The target was the copper chaperone CopZ from a Clostridiaceae bacterium, or possibly one domain of it: MSGQNIAFNVEGMSCEHCVNAIKAALTKLNGVYDVIVDLNSKRVAVEYDEERVSADILRETIEDAGYKVR

The starting design was a 93-residue minibinder: SMSKEELEEIIEFVGENLDNENAPGALKVAAAVMNGKEIKDKDELKFARADLTGIYNQLKKKAEEKGLDKEMTERVLNRIEEAIEKIEEQLRQ

Predicted starting complex, target first:
Amino acid sequence: MSGQNIAFNVEGMSCEHCVNAIKAALTKLNGVYDVIVDLNSKRVAVEYDEERVSADILRETIEDAGYKVR
Amino acid sequence: SMSKEELEEIIEFVGENLDNENAPGALKVAAAVMNGKEIKDKDELKFARADLTGIYNQLKKKAEEKGLDKEMTERVLNRIEEAIEKIEEQLRQ
Repeated sequence: MSGQNIAFNVEGMSCEHCVNAIKAALTKLNGVYDVIVDLNSKRVAVEYDEERVSADILRETIEDAGYKVR
Repeated sequence: SMSKEELEEIIEFVGENLDNENAPGALKVAAAVMNGKEIKDKDELKFARADLTGIYNQLKKKAEEKGLDKEMTERVLNRIEEAIEKIEEQLRQ
């Protein structure tokens, strides 16, 4: 029953400030265990508890922070 | 939209590349861990785990929808799952 894993392609990430903003927004969610961001490939990977938070909410959180998820 | 035959070719491609350390993306990491190699970059392992999980879920879902041969499908899915387990083992070290 451990976590799930998902990766997002995220447009608009151009600097470390963007990385920190995305990490901060996602880690506030109950059920997010780990967030890693690769600025070069513009990807965000999230380890999370599917019972506490959905992939749709993860995507919406990134979009609400001002970045487009592909 | 995808035909049963096209899906079978994708599953065979994935299965073949689980032994190919020159494979693209996450399959390269899968092949490396399946061959007993240690990957020191934890972020590389975490991204590969996420991608392999997505591949596993999509292939399983589509194979069930199209009624593919269970023996071939399960063989490839089990190997992806094994690769994920080996990645998780390295992440616990």

The site lay across the target's β-strands, facing the binder's third helix. Binder Phe47 covered a patch running from target Ile36 to Ala45, and binder Ala50 sat against target Asn5, Ile6 and Ala7. Around them, binder Lys46, Arg49 and Asp51 formed salt bridges with target Asp34, Glu47 and Arg43, respectively. All structures and effects here came from a model's prediction and assessment of the interface, with nothing measured. Each mutant was made from the best design so far, the incumbent, and compared with it.

The first mutant combined p.Phe47Leu and p.Ala50Ser, and was predicted to be very harmful. Binder Phe47 had touched target Ile36, Val37, Asp38, Arg43, Val44 and Ala45, whereas the mutant could not be placed reliably. A smaller side chain at 47, a polar hydroxyl at 50, or both may have spoiled the fit.

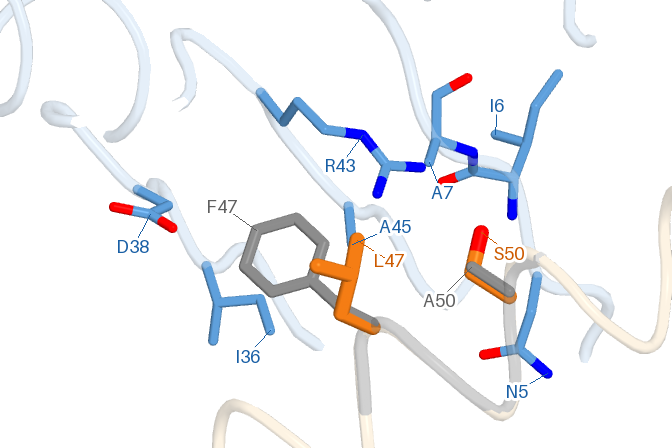
Substitutions p.Phe47Leu and p.Ala50Ser overlaid on the earlier pose, with old side chains gray, new ones orange and target residues, including Ala7 and Ile36, blue. Here and below, any dashes link polar atoms that lie close in one sampled model; the text follows the consensus of the predictions, so the two can differ.

With p.Phe47Tyr and p.Ala50Ser, the modelled interface deteriorated sharply. Tyrosine preserved the aromatic ring, yet no dependable binding mode emerged. Both substitutions added hydroxyls, which are costly to bury without a partner, but neither was tested alone.

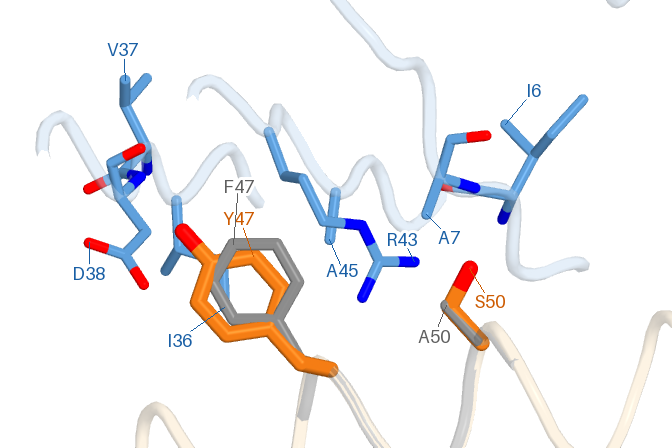
Substitutions p.Phe47Tyr and p.Ala50Ser on the earlier pose, near target Ala7, Ile36 and Arg43.

Pairing p.Phe47Leu with p.Asp51Trp was also predicted to be very harmful. The binder gave up both the ring over target Ile36 and the charge that paired with target Arg43. Its placement became uncertain, and either loss could have been responsible.

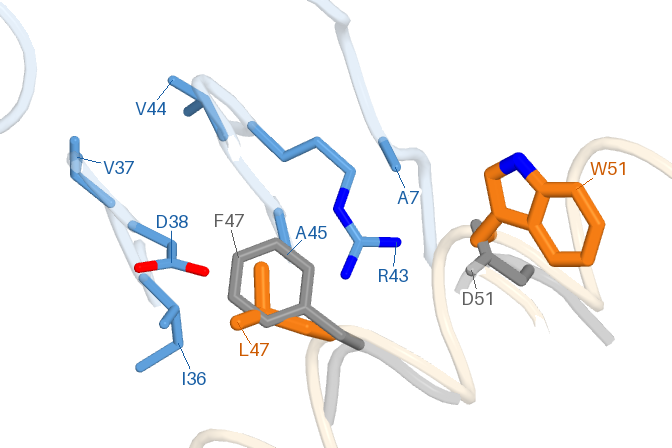
Substitutions p.Phe47Leu and p.Asp51Trp beside target Ile36, Arg43 and Ala45.

Next came p.Thr53Phe, and the modelled interface improved. Threonine had only grazed target Gln4 and Asn5, while phenylalanine rested against both and reached target Met1. Binder Asn57 also gained a hydrogen bond to target Gln4. The larger ring probably filled space beside the target's N-terminus, and this mutant became the incumbent.

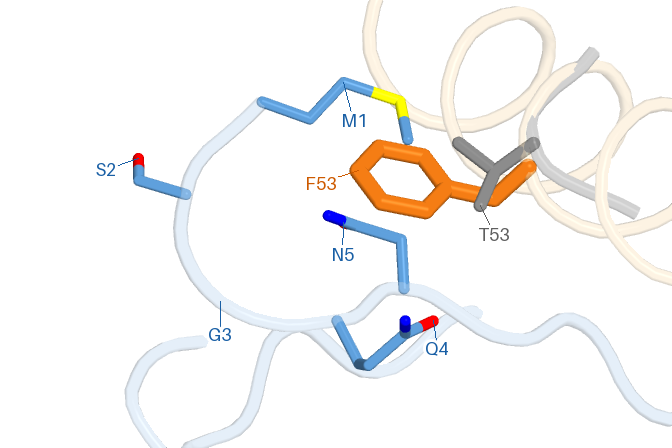
Substitution p.Thr53Phe beside target Met1, Gln4 and Asn5.

Together, p.Arg49Lys and p.Lys61Glu were predicted to be helpful. Binder Lys49 kept the salt bridge to target Glu47 and still touched target Asn5, but lost arginine's hydrogen bond to it. Binder Ala50 lost contact with target Ile6 and Ala7, and position 61 had no lasting target contact in either form. These contacts did not explain the gain, but both substitutions were carried forward.

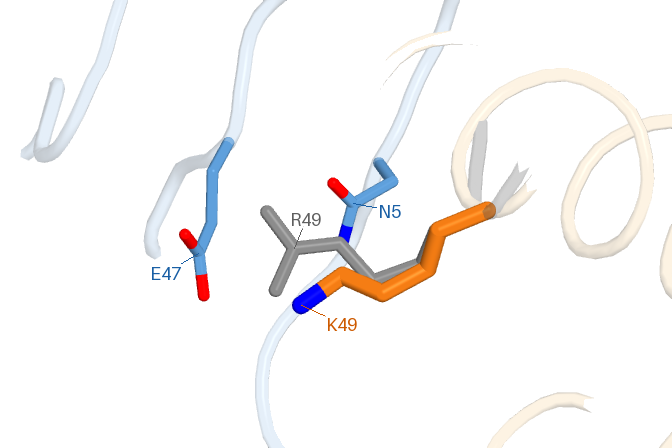
Substitution p.Arg49Lys with target Asn5 and Glu47.

On its own, p.Phe47Ile made the modelled interface deteriorate severely. The ring's broad contact across the target's strands gave way to an uncertain arrangement. In this background, the smaller, branched side chain may have covered too little of the patch.

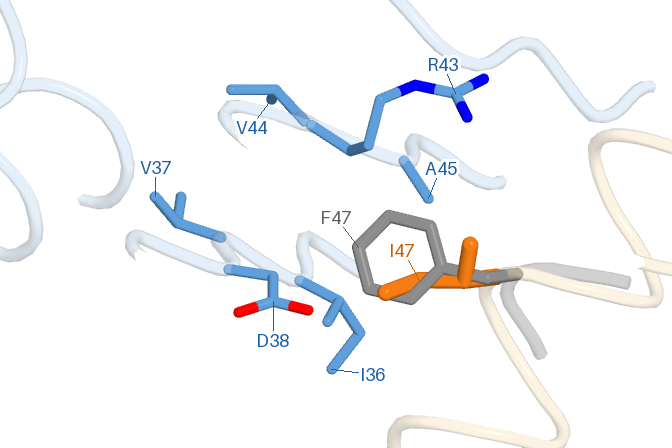
Substitution p.Phe47Ile among target Ile36, Asp38, Arg43 and Ala45.

When p.Phe47Ile was combined with p.Asn57Asp, the modelled interface improved. Binder Ile47 touched a smaller patch, target Ile36, Asp38 and Arg43, and Asp57 merely brushed target Gln4, losing the hydrogen bond. Elsewhere, binder Asn22 gained a hydrogen bond to target Arg43, and binder Ala50 gained contact with target Asn5 and Ile6.

Only p.Asn57Asp separated this mutant from the previous one, so it made the difference when isoleucine was present, though its own contacts did not show why. The binder may have settled slightly differently. Both substitutions entered the incumbent.

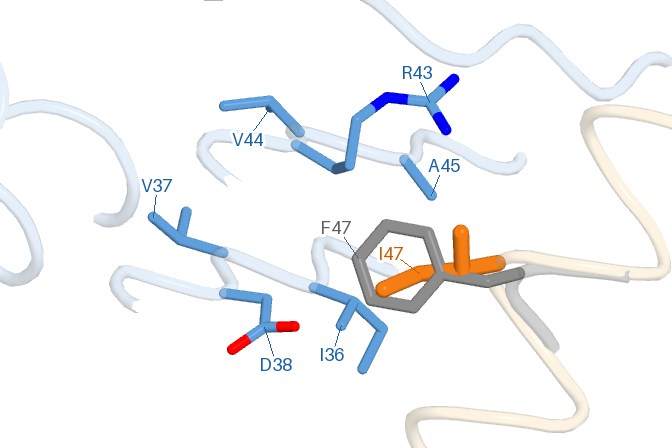
Substitution p.Phe47Ile with target Ile36, Asp38 and Arg43.

The combination of p.Lys49Leu and p.Phe53Thr was predicted to be strongly harmful. Binder Lys49 had by now only skimmed target Asn5 and Glu47, while Phe53 lay against target Met1 and Asn5. The mutant had no trustworthy placement, perhaps through loss of the ring, the positive charge, or both.

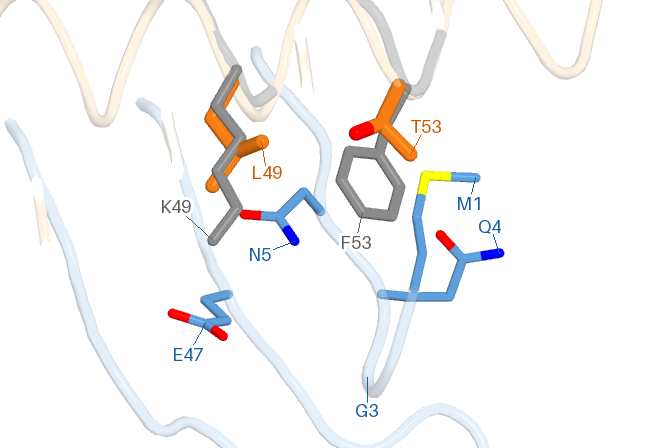
Substitutions p.Lys49Leu and p.Phe53Thr on the earlier pose, near target Met1, Asn5 and Glu47.

A steep deterioration of the modelled interface followed p.Asp43Glu with p.Phe53Glu. The first lengthened an acidic side chain that had touched target Ile36, and the second put a charge where the ring had met target Met1. The latter was the more drastic chemical change, but no clear complex emerged and their effects could not be separated.

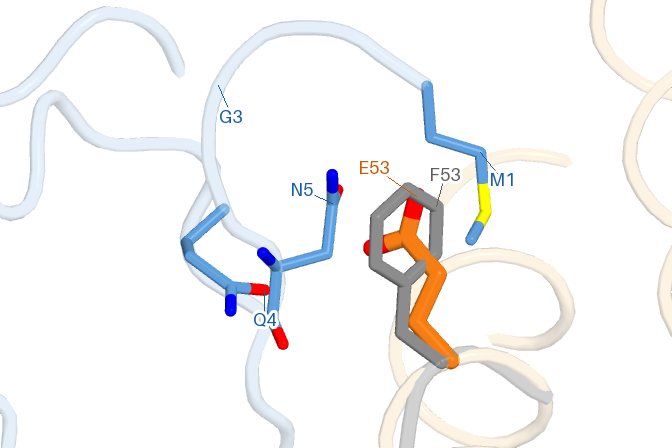
Substitution p.Phe53Glu on the earlier pose, near target Met1 and Asn5.

The single substitution p.Asn22Asp was predicted to be harmful. Binder Asn22 had hydrogen-bonded to target Asn9 and Arg43. Aspartate kept the first bond and traded the second for a salt bridge. Since target Arg43 already paired with binder Asp51, another carboxylate may not have repaid the cost of shedding its water.

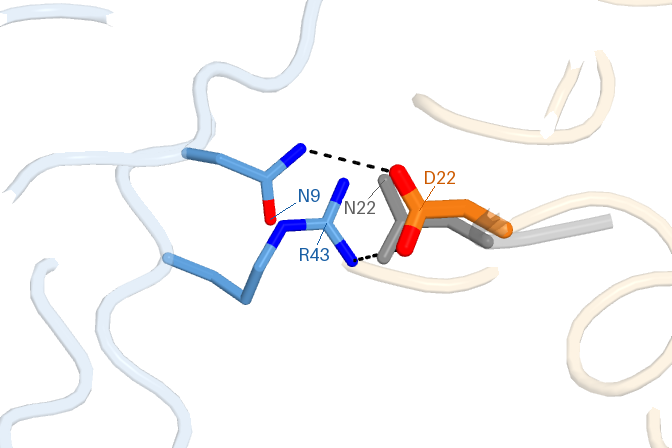
Substitution p.Asn22Asp beside target Asn9 and Arg43.

With p.Asn22Asp and p.Phe53Ser together, the modelled interface deteriorated greatly. Binder Asp22 made the same contacts as in the preceding mutant, while Ser53 lost target Met1 and scarcely reached target Asn5. The larger setback than with p.Asn22Asp alone suggested that the ring's packing mattered in its own right.

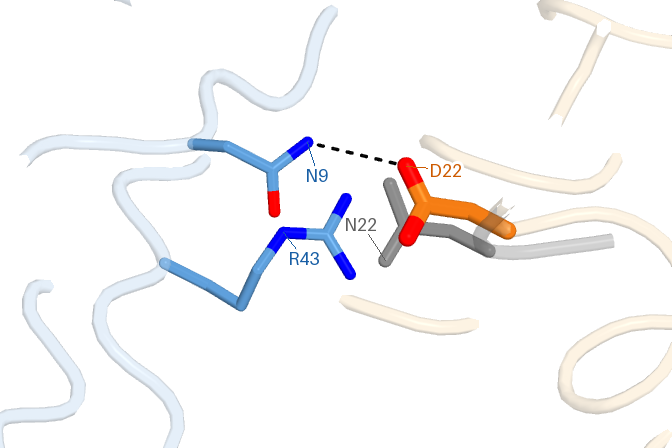
Substitution p.Asn22Asp with target Asn9 and Arg43.

The mutant carrying p.Lys49Leu and p.Asp57Asn was predicted to be very harmful. It could not be positioned with confidence, although binder Lys49 and Asp57 had made only glancing contacts. Both substitutions removed a charge, so longer-range electrostatics may have contributed.

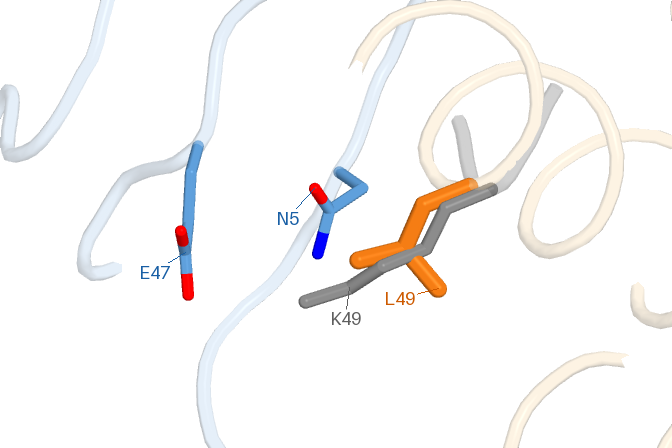
Substitution p.Lys49Leu on the earlier pose, near target Asn5 and Glu47.

After p.Asp51Met, the modelled interface deteriorated drastically. Neutral methionine could not replace the salt bridge to target Arg43, and no convincing arrangement remained. As the only substitution, it pointed to that charge pair as a likely anchor.

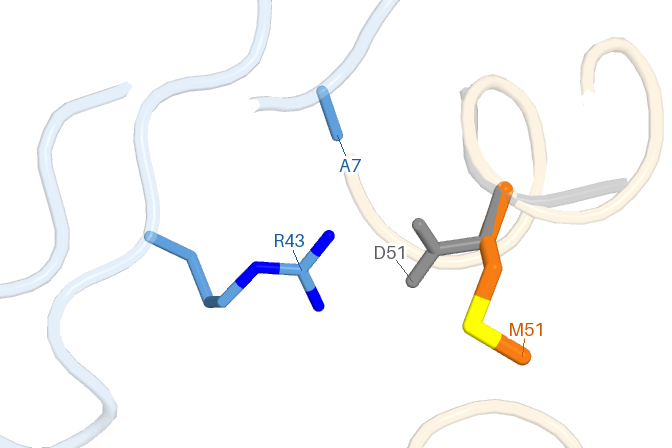
Substitution p.Asp51Met on the earlier pose, near target Ala7 and Arg43.

In the binder's fourth helix, p.Ile84Arg was predicted to be harmless, leaving the result about the same. Isoleucine had touched target Met1, whereas arginine found no consistent partner. That contact seemed dispensable, but without a gain the incumbent kept Ile84.

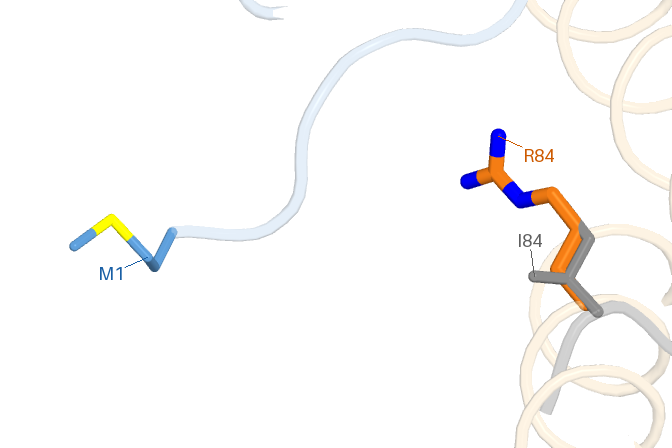
Substitution p.Ile84Arg near target Met1.

Introducing p.Ile47His with p.Glu61Lys was predicted to be highly harmful. A polar ring replaced the hydrocarbon against target Ile36, Asp38 and Arg43, and the binding mode became unclear. Poorer packing was plausible, although the charge reversal at binder position 61 could have mattered even without direct contact.

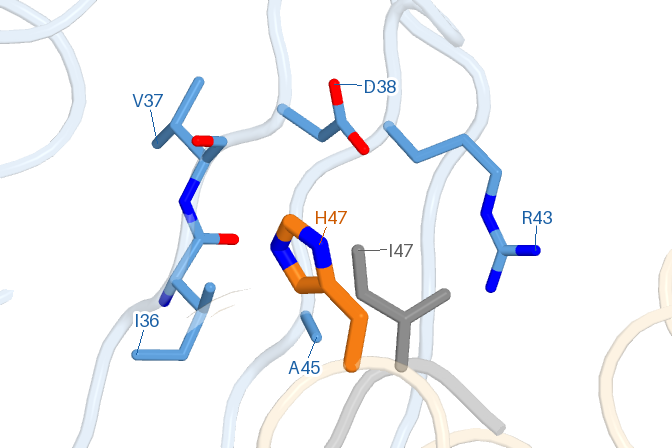
Substitution p.Ile47His among target Ile36, Asp38 and Arg43.

The modelled interface deteriorated heavily with p.Glu21Lys and p.Phe53Asp. Binder Glu21, in a loop, had formed a salt bridge with target Arg70, which lysine might repel. Aspartate at 53 removed the ring beside target Met1 and Asn5. The mutant had no reliable placement, and either change could have been the cause.

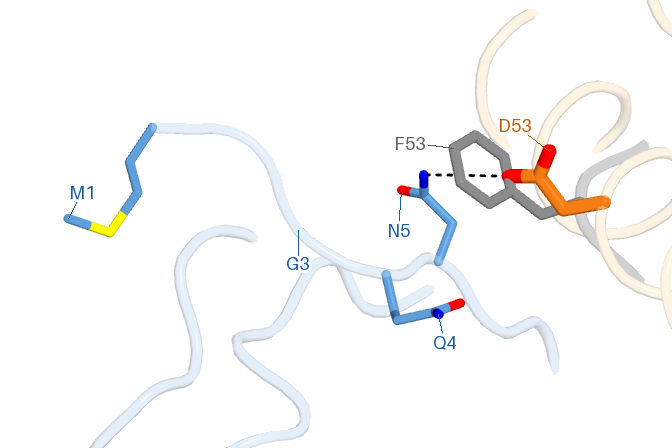
Substitution p.Phe53Asp beside target Met1, Gln4 and Asn5.

The best design overall was the seventh mutant, which carried p.Phe47Ile, p.Arg49Lys, p.Thr53Phe, p.Asn57Asp and p.Lys61Glu. Its interface was confidently modelled and greatly improved over the start.

Its sequence was: SMSKEELEEIIEFVGENLDNENAPGALKVAAAVMNGKEIKDKDELKIAKADLFGIYDQLKEKAEEKGLDKEMTERVLNRIEEAIEKIEEQLRQ

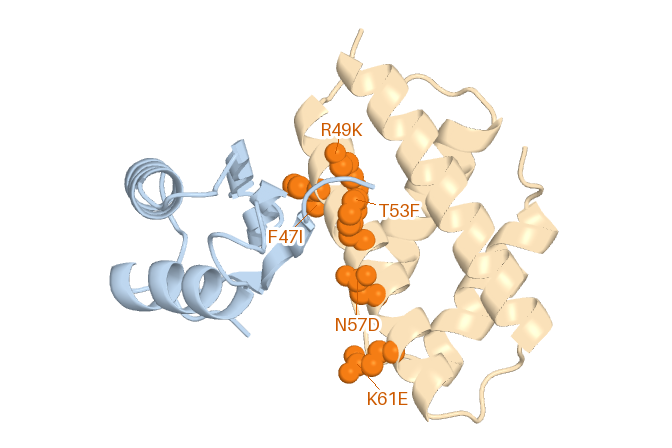
The whole final complex, with the target pale blue, the binder pale orange and side chains that differ from the start as orange spheres.

For this target, the predictions favored a helix laying nonpolar side chains across the strands. The clearest gain was phenylalanine at binder position 53, against target Met1 and Asn5. Position 47 suited a hydrophobic residue over target Ile36, with isoleucine succeeding only alongside Asp57. Small Ala50 sat between these two packing residues, though it was never varied alone.

Around that core, the predictions favored binder Asp51 paired with target Arg43, and neutral Asn22 over aspartate beside target Asn9 and Arg43. The best design also held salt bridges from binder Lys46 to target Asp34 and from binder Glu21 to target Arg70, neither tested in isolation. Binder Lys49 and Glu61 were favored as a pair, while position 84 tolerated arginine. The models argued against losing the acid at binder position 51, putting small polar or acidic residues at 53, or changing 47 without regard to the rest of its helix.